# A nanobody against a Phycisphaerae nucleotidyltransferase

A phenylalanine on one of the target's helices stood out at this site, ringed by side chains from the starting nanobody's CDR1 and CDR3. Elsewhere the target, a nucleotidyltransferase from Phycisphaerae, offered a cluster of aspartates and several greasy patches. Every structure and every effect on binding described here was computed, not measured.

Target sequence: MVKQELTTRLRTAIEHSPYRPSIKSVAVFGSHLHGTAGPDSDIDVLIDFTPEATIGLLEFIEIQEQLTAALGRKVDLLTPQSLSKYFRNQVLHEAQPVYEA

Starting nanobody: QVQLVETGGGSVQAGDSLTLSCAASERTSNIRLVGWYRQVPGKEREPVAALYVRGGRTNYADSVEGRFTISRDNAKNTMYLRMSSLKPEDTAVYYCAALLREGPGRFRDYWGQGTQVTVSS

Backbone model:
Amino acid sequence: MVKQELTTRLRTAIEHSPYRPSIKSVAVFGSHLHGTAGPDSDIDVLIDFTPEATIGLLEFIEIQEQLTAALGRKVDLLTPQSLSKYFRNQVLHEAQPVYEA
Amino acid sequence: QVQLVETGGGSVQAGDSLTLSCAASERTSNIRLVGWYRQVPGKEREPVAALYVRGGRTNYADSVEGRFTISRDNAKNTMYLRMSSLKPEDTAVYYCAALLREGPGRFRDYWGQGTQVTVSS
Repeated sequence: MVKQELTTRLRTAIEHSPYRPSIKSVAVFGSHLHGTAGPDSDIDVLIDFTPEATIGLLEFIEIQEQLTAALGRKVDLLTPQSLSKYFRNQVLHEAQPVYEA
Repeated sequence: QVQLVETGGGSVQAGDSLTLSCAASERTSNIRLVGWYRQVPGKEREPVAALYVRGGRTNYADSVEGRFTISRDNAKNTMYLRMSSLKPEDTAVYYCAALLREGPGRFRDYWGQGTQVTVSS
């Protein structure tokens, strides 16, 4: 239940985002997706941008804040490129897809 | 900066158990993932076990599943790797590692110095 609600809200926020043309995929990792998640559970969101995207720090923070507002829980946004090779594959294999362009 | 210190390595016989500890220099809510990696000379570091701090999920390499257990202290300042039914192919330098969020879109991994585990036939 909580996982389905979370996924739906996140997908809807991405689909309505002015940045949607720059977004290739979105997934959630390591977060409580069970119905017992507490109100203080921050959500780690993995976002992958298209090769053509020009997303700077300000735009990145804006996307993070939009997702936070949509979920009512703090979203910590990260990209695959922000991870070292040692963690990237592990995170990508564990991530649960939410949106694909 | 977070410092990670491994202890508990050593030489054991095949079939023995060994527990590695990894103490972090400070407690922080910025840790997202903790894990153990191992490296045999001449090869790349490979993942062994991971604990996703948010949600408590664990993940293991196929070669160690069912034999190794990653856990974290309730104080959230130390993590462990309990290794049972050790095999000679488990011989490696074991590294603890942590993935920390340092700002919007900025993540950094921190590594211990490594501890040797040697398993004799």

Numbering runs sequentially along each chain, without an antibody scheme. Swaps were always in the binder, and each mutant was built on and compared with the template, meaning the best design up to that point.

## The helices bearing E94 and I61

The first mutant combined Y52F and P104I. In CDR2, Y52 had packed against the target's F29 and E94 and hydrogen-bonded to the backbone of Q90. In CDR3, P104 had rested on the target's I61. By the model's reckoning, this variant was a stronger binder, and it became the template. F52 kept the packing without the hydrogen bond, while I104 reached F60 as well as I61. Fuller coverage of that nonpolar helix face was a plausible reason, though neither swap was tested alone.

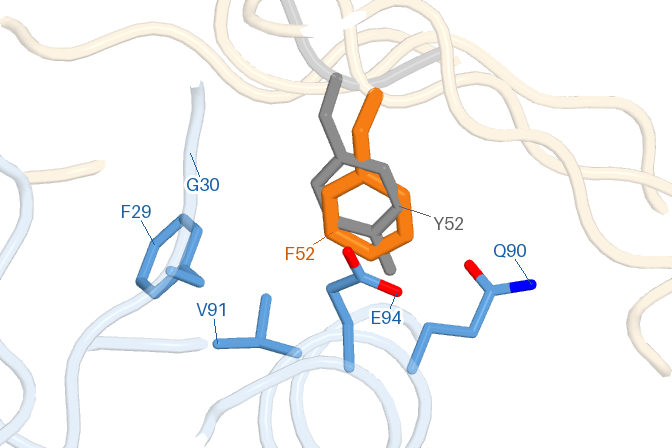
Y52F beside the target's F29, Q90 and E94, with the old side chain gray, the new one orange and target residues blue. Only one of the repeated predictions is pictured each time, with dashes for its possible hydrogen bonds; the text counts only contacts that most of the models share.

Next came F52Y with L99M. F52 had lain against the target's F29 and E94, and L99 in CDR3 against L83 and F87, the ringed phenylalanine. The pair appeared to impair predicted binding and was dropped. Y52 regained its bond to Q90 and M99 touched the same residues as leucine, while the binder's R32 stopped packing on D44. The restored hydrogen bond was evidently not enough, and flexible methionine may have fitted less snugly.

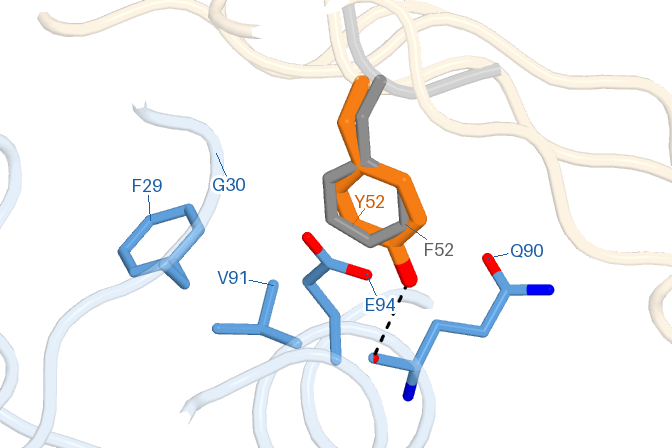
F52Y near the target's F29, Q90 and E94.

## Around Y86 and F87

Looked at A97P, L99I and F107W together, all in CDR3. A97 had touched the target's F87, L99 both L83 and F87, and F107 both L78 and L83. The predicted call was much reduced binding. P97 stayed on F87, I99 lost L83, and W107 spread onto F29 and D44. The binder's Y37 gained F87, but its R54 lost a salt bridge to D42. Proline may have strained the base of the loop, or the larger ring may have crowded the acidic patch.

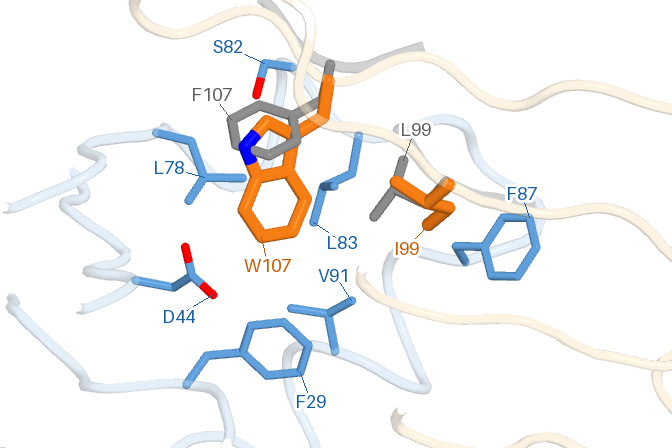
F107W and L99I among the target's F29, D44, L78, L83 and F87.

The following change was L33Y with I104P. L33 in CDR1 had packed on the target's F87, and I104 on F60 and I61. The modelled hold on the target was looser. Y33 added Q90, and the binder's R57 and W111 picked up H34 and F87 respectively, but P104 gave up F60. That fitted the idea that reaching F60 mattered, although tyrosine could also have been too bulky.

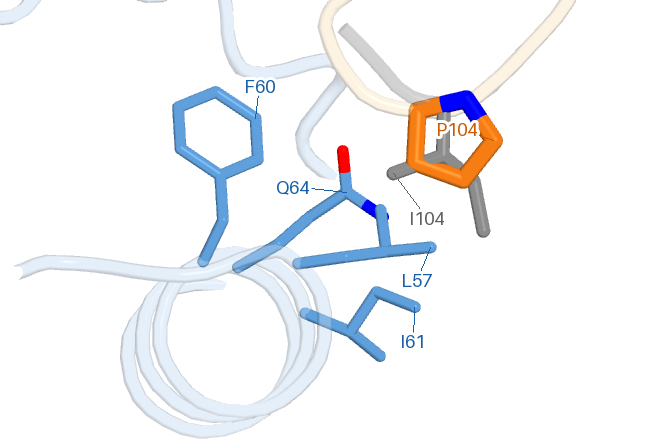
I104P facing the target's L57, F60, I61 and Q64.

R57K was paired with A97I. R57 in CDR2 had formed a salt bridge with the target's E94, and A97 had sat against F87. Where these swaps were made, predicted affinity slipped. K57 kept the bridge and I97 touched Y86 as well as F87, but the binder's framework residue E44 lost its bridge to K85, and R32 its packing on the target's D44. A larger side chain at 97 may have nudged the framework away.

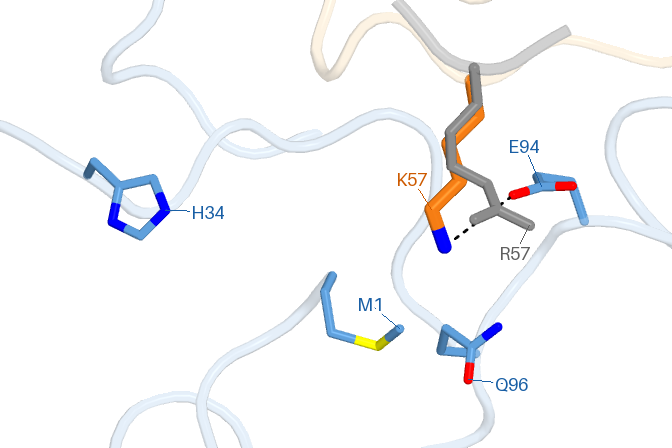
R57K near the target's H34, E94 and Q96.

Another mutant carried F52A and D109F. F52 had packed on the target's F29 and E94, while D109 in CDR3 had hydrogen-bonded to S84 and leaned on F87. The model reckoned it a far weaker binder and could not place it reliably, so there were no new contacts to read. Removing a packed ring or replacing a small polar partner with a bulky one could each have been responsible.

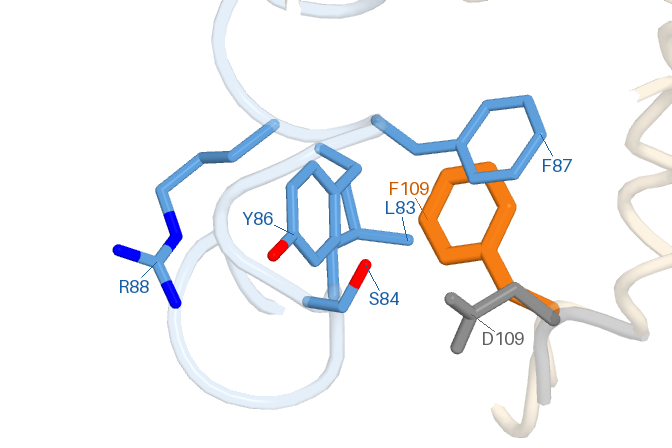
D109F laid onto the template's pose, by the target's S84, Y86 and F87.

## The aspartate cluster and its neighbours

R54F, N59Y and L99V went in together. R54 in CDR2 had bridged to the target's D42 and D44, bonded to the D42 backbone and packed on G30. N59 had only grazed Q90 and H93, and L99 had covered L83 and F87. The swaps appeared to impair predicted binding severely, and no dependable complex emerged. Losing a positive charge beside the aspartates was a likely cause, though the other two swaps could have contributed.

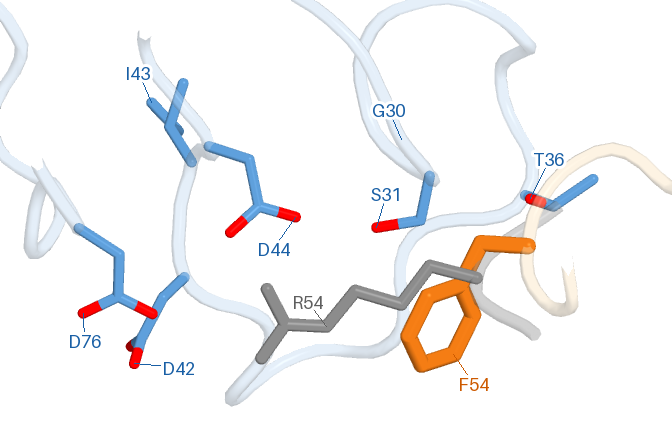
R54F by the target's G30, D42, D44 and D76.

Looked at G55S with F107Y. G55 in CDR2 had just brushed the target's S31, and F107 had packed on L78 and L83. The predicted call was enhanced binding, and this mutant became the template. S55 settled against G30 and S31, while Y107 kept both leucines and hydrogen-bonded to D44. Tyrosine seemed suited to a spot where a greasy patch bordered an acid, but the credit could not be divided between the swaps.

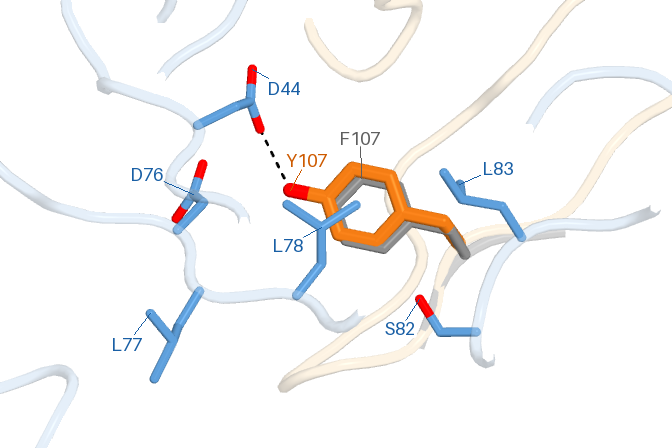
F107Y among the target's D44, L78 and L83.

The next change comprised R57P, I104E and Y107E. R57 had paired with the target's E94, I104 had covered F60 and I61, and Y107 had linked D44 with L78 and L83. The computed hold was far looser, with no trustworthy binding arrangement. Glutamates on nonpolar surfaces, one of them near target aspartates, were probably costly, and proline may have distorted CDR2.

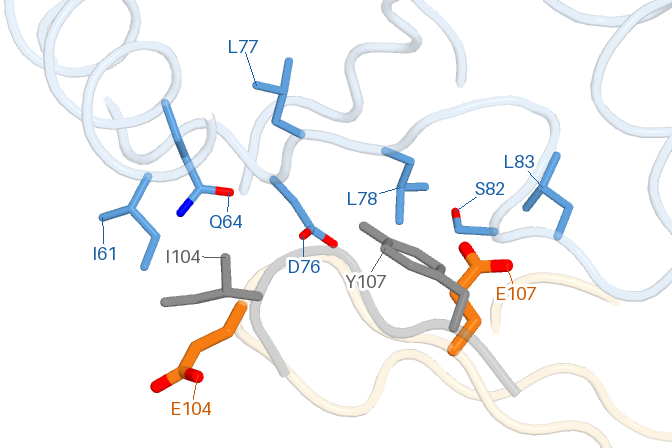
Y107E and I104E with the target's I61, D76, L78 and L83.

## From F87 to the G30 loop

L33I was combined with R57S. L33 had touched the target's F87, and R57 had packed against and bridged to E94. With these swaps, predicted affinity was about preserved, and the template stayed as it was. I33 still met F87, S57 hydrogen-bonded to E94, and R32 lost its packing on D44. The salt bridge at 57 therefore seemed dispensable.

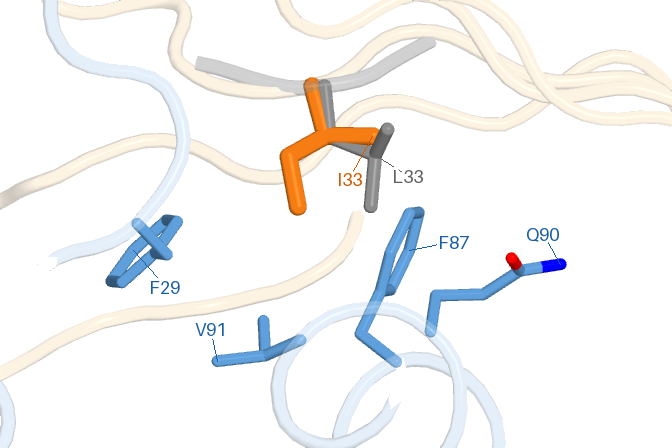
L33I beside the target's F29, F87, Q90 and V91.

F52S and D109W followed. F52 had by then rested on the target's F29, V91 and E94, and D109 on F87 with its bond to S84. By the model's reckoning this was a much weaker binder, and its position on the target was uncertain. As with F52A and D109F, position 52 shrank while 109 grew, so the two possible causes remained entangled.

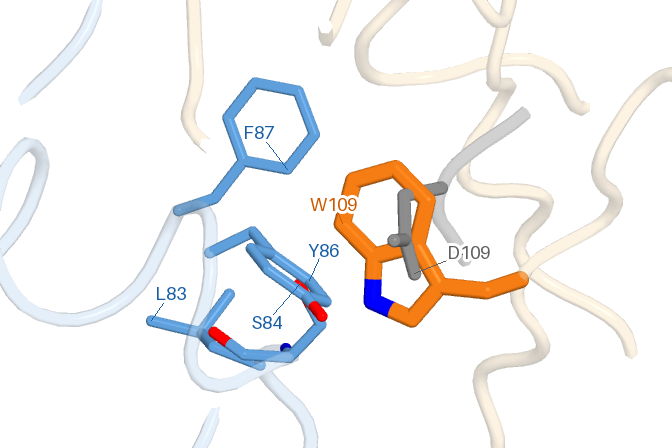
D109W near the target's L83, S84, Y86 and F87.

L33I returned alongside S55D and R108E. L33 had packed on the target's F87 and S55 on G30 and S31, while R108 in CDR3 had made no lasting contact. The combination appeared to improve predicted binding and became the template. I33 kept F87, D55 touched only G30, E108 remained free of the target, and F52 traded V91 for Q90. These contacts did not explain the gain.

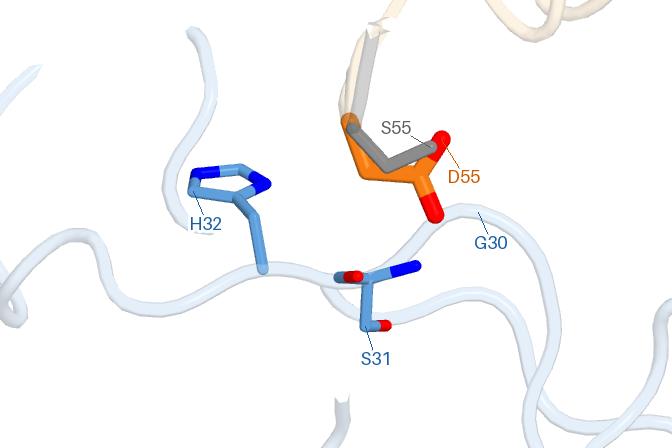
S55D by the target's G30, S31 and H32.

Looked at I33P with D55T. I33 had sat on the target's F87, and D55 on G30. The predicted call was sharply reduced binding, without a credible docked structure. Position 55 had accepted glycine, serine and aspartate, so suspicion fell on proline disturbing the backbone next to R32, although branched threonine could also have suited the CDR2 turn poorly.

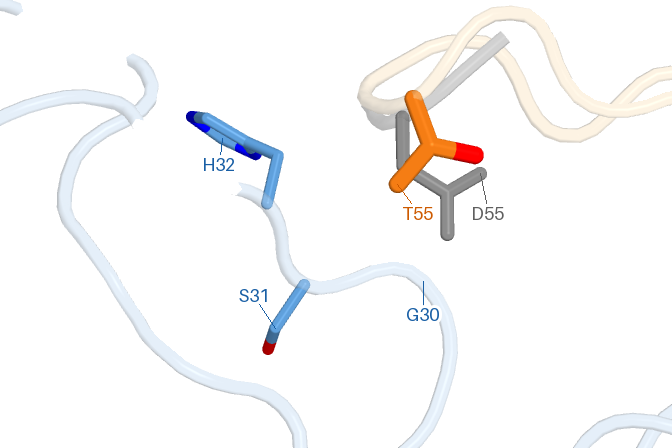
D55T laid onto the template's pose, near the target's G30, S31 and H32.

Another change joined I33V, R57Y and N59Q. I33 had touched the target's F87, R57 had bridged to E94, and N59 had hydrogen-bonded to that same glutamate. The modelled hold was neither clearly tighter nor looser, and the template was retained. V33 stayed on F87, Y57 packed on E94, and Q59 bonded to H93 and the Q90 backbone. The binder's Y37 also gained Q90, and F52 regained V91. This edge seemed to accept alternative contacts without rewarding them.

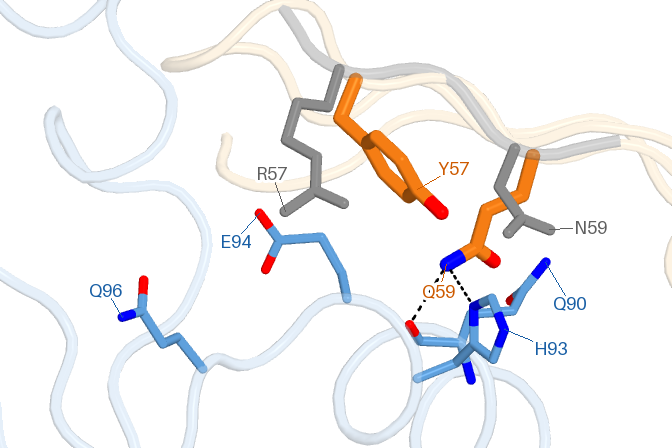
N59Q and R57Y along the target's Q90, H93, E94 and Q96.

## Around D44 and F60

R32D came with I104V. R32 in CDR1 had formed salt bridges with the target's D44 and D76, and I104 had spanned F60 and I61. Where these swaps were made, predicted affinity fell steeply. D32 set a negative charge beside D44, and V104 lost I61. A new bridge from R54 to D76 and smaller shifts elsewhere did not compensate. Charge repulsion was the likeliest cause, perhaps compounded by thinner packing on the helix.

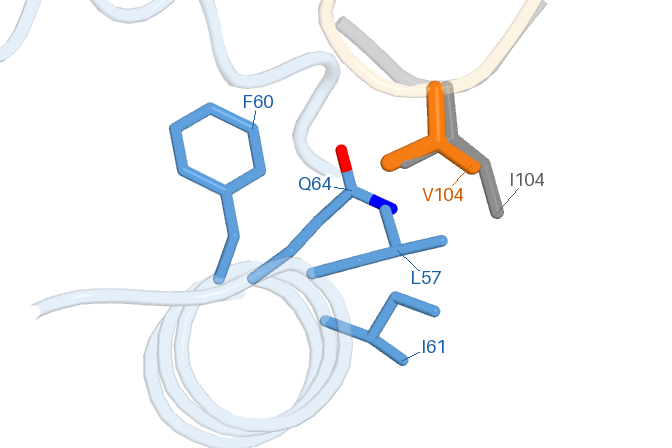
I104V facing the target's L57, F60, I61 and Q64.

F52Y, R54Y and R57Y put tyrosines along CDR2. F52 had packed on the target's F29, Q90 and E94. R54 had bridged to D44 and hydrogen-bonded with H32 and D42, and R57 had bridged to E94. The model reckoned this variant a far weaker binder. Y52 left F29 and Q90 for G30 while keeping E94, Y54 touched only S31, Y57 moved to H34, and D55 shifted from G30 to T36. Since R57Y had been tolerated earlier, the loop more probably slid because it lost R54, with Y52 possibly contributing.

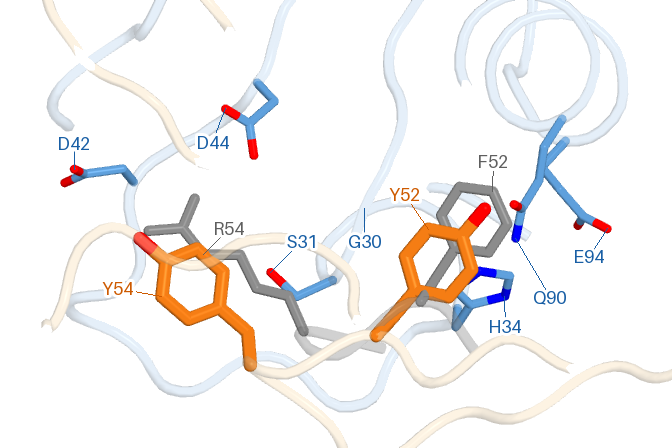
R54Y and F52Y near the target's G30, S31, D42, D44 and E94.

G105M was paired with Y107L in CDR3. G105 had skimmed the target's F60, L77 and S82, and Y107 had packed on L78 and L83 while bonding to D44. The swaps appeared to impair predicted binding greatly. M105 reached L57 and F60, and L107 touched L78 and S82 but lost L83 and D44. R54 and R101 gained polar contacts, while R32 lost its packing on D44. The missing tyrosine may have outweighed those gains, or the loop may have needed glycine's flexibility.

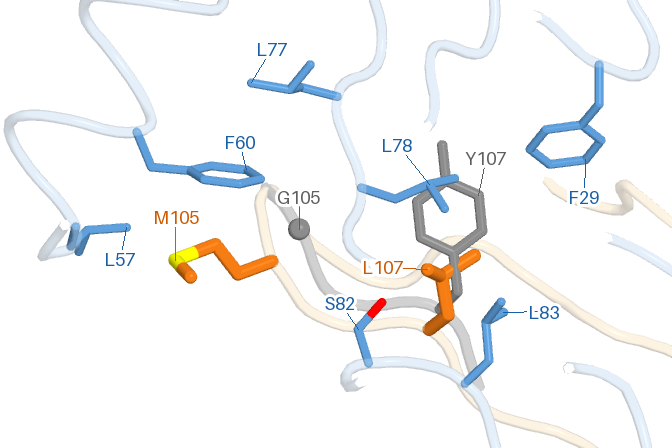
Y107L and G105M among the target's L57, F60, L78, S82 and L83.

## The interface as a whole

The best design was the template established by L33I, S55D and R108E. It differed from the start by L33I, Y52F, G55D, P104I, F107Y and R108E, and was predicted to bind far better, with a confidently modelled interface.

Final nanobody: QVQLVETGGGSVQAGDSLTLSCAASERTSNIRIVGWYRQVPGKEREPVAALFVRDGRTNYADSVEGRFTISRDNAKNTMYLRMSSLKPEDTAVYYCAALLREGIGRYEDYWGQGTQVTVSS

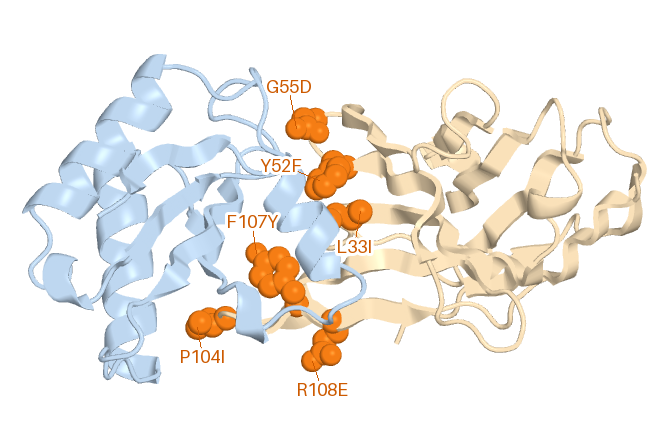
The whole final complex, with the target pale blue, the binder pale orange and side chains that differ from the start as orange spheres.

Because swaps always came in groups, the preferences at single positions were inferences. At the target's D42, D44 and D76, the predictions favored arginines at binder positions 32 and 54, with the unvaried R101 also bridging to D76. They favored tyrosine at 107, joining D44 to L78 and L83, isoleucine at 104 across F60 and I61, and phenylalanine at 52 against F29.

Around the target's F87, they favored a modest aliphatic side chain at 33, alanine at 97, leucine at 99 and aspartate at 109, which also bonded to S84. The binder's framework residues Y37, W111 and E44 held Y86 and K85 and were never varied. Positions 57 and 59 were more forgiving, and the acids at 55 and 108 accompanied a predicted gain without a clear explanation.

The predictions disfavored mutants with acids at 32, 104 or 107, aromatics at 54 or 109, small residues at 52, methionine at 105, or prolines at 33, 57 or 97. Extra contacts did not make up for disturbing the charge pairing at the aspartates or the close nonpolar fit beside them.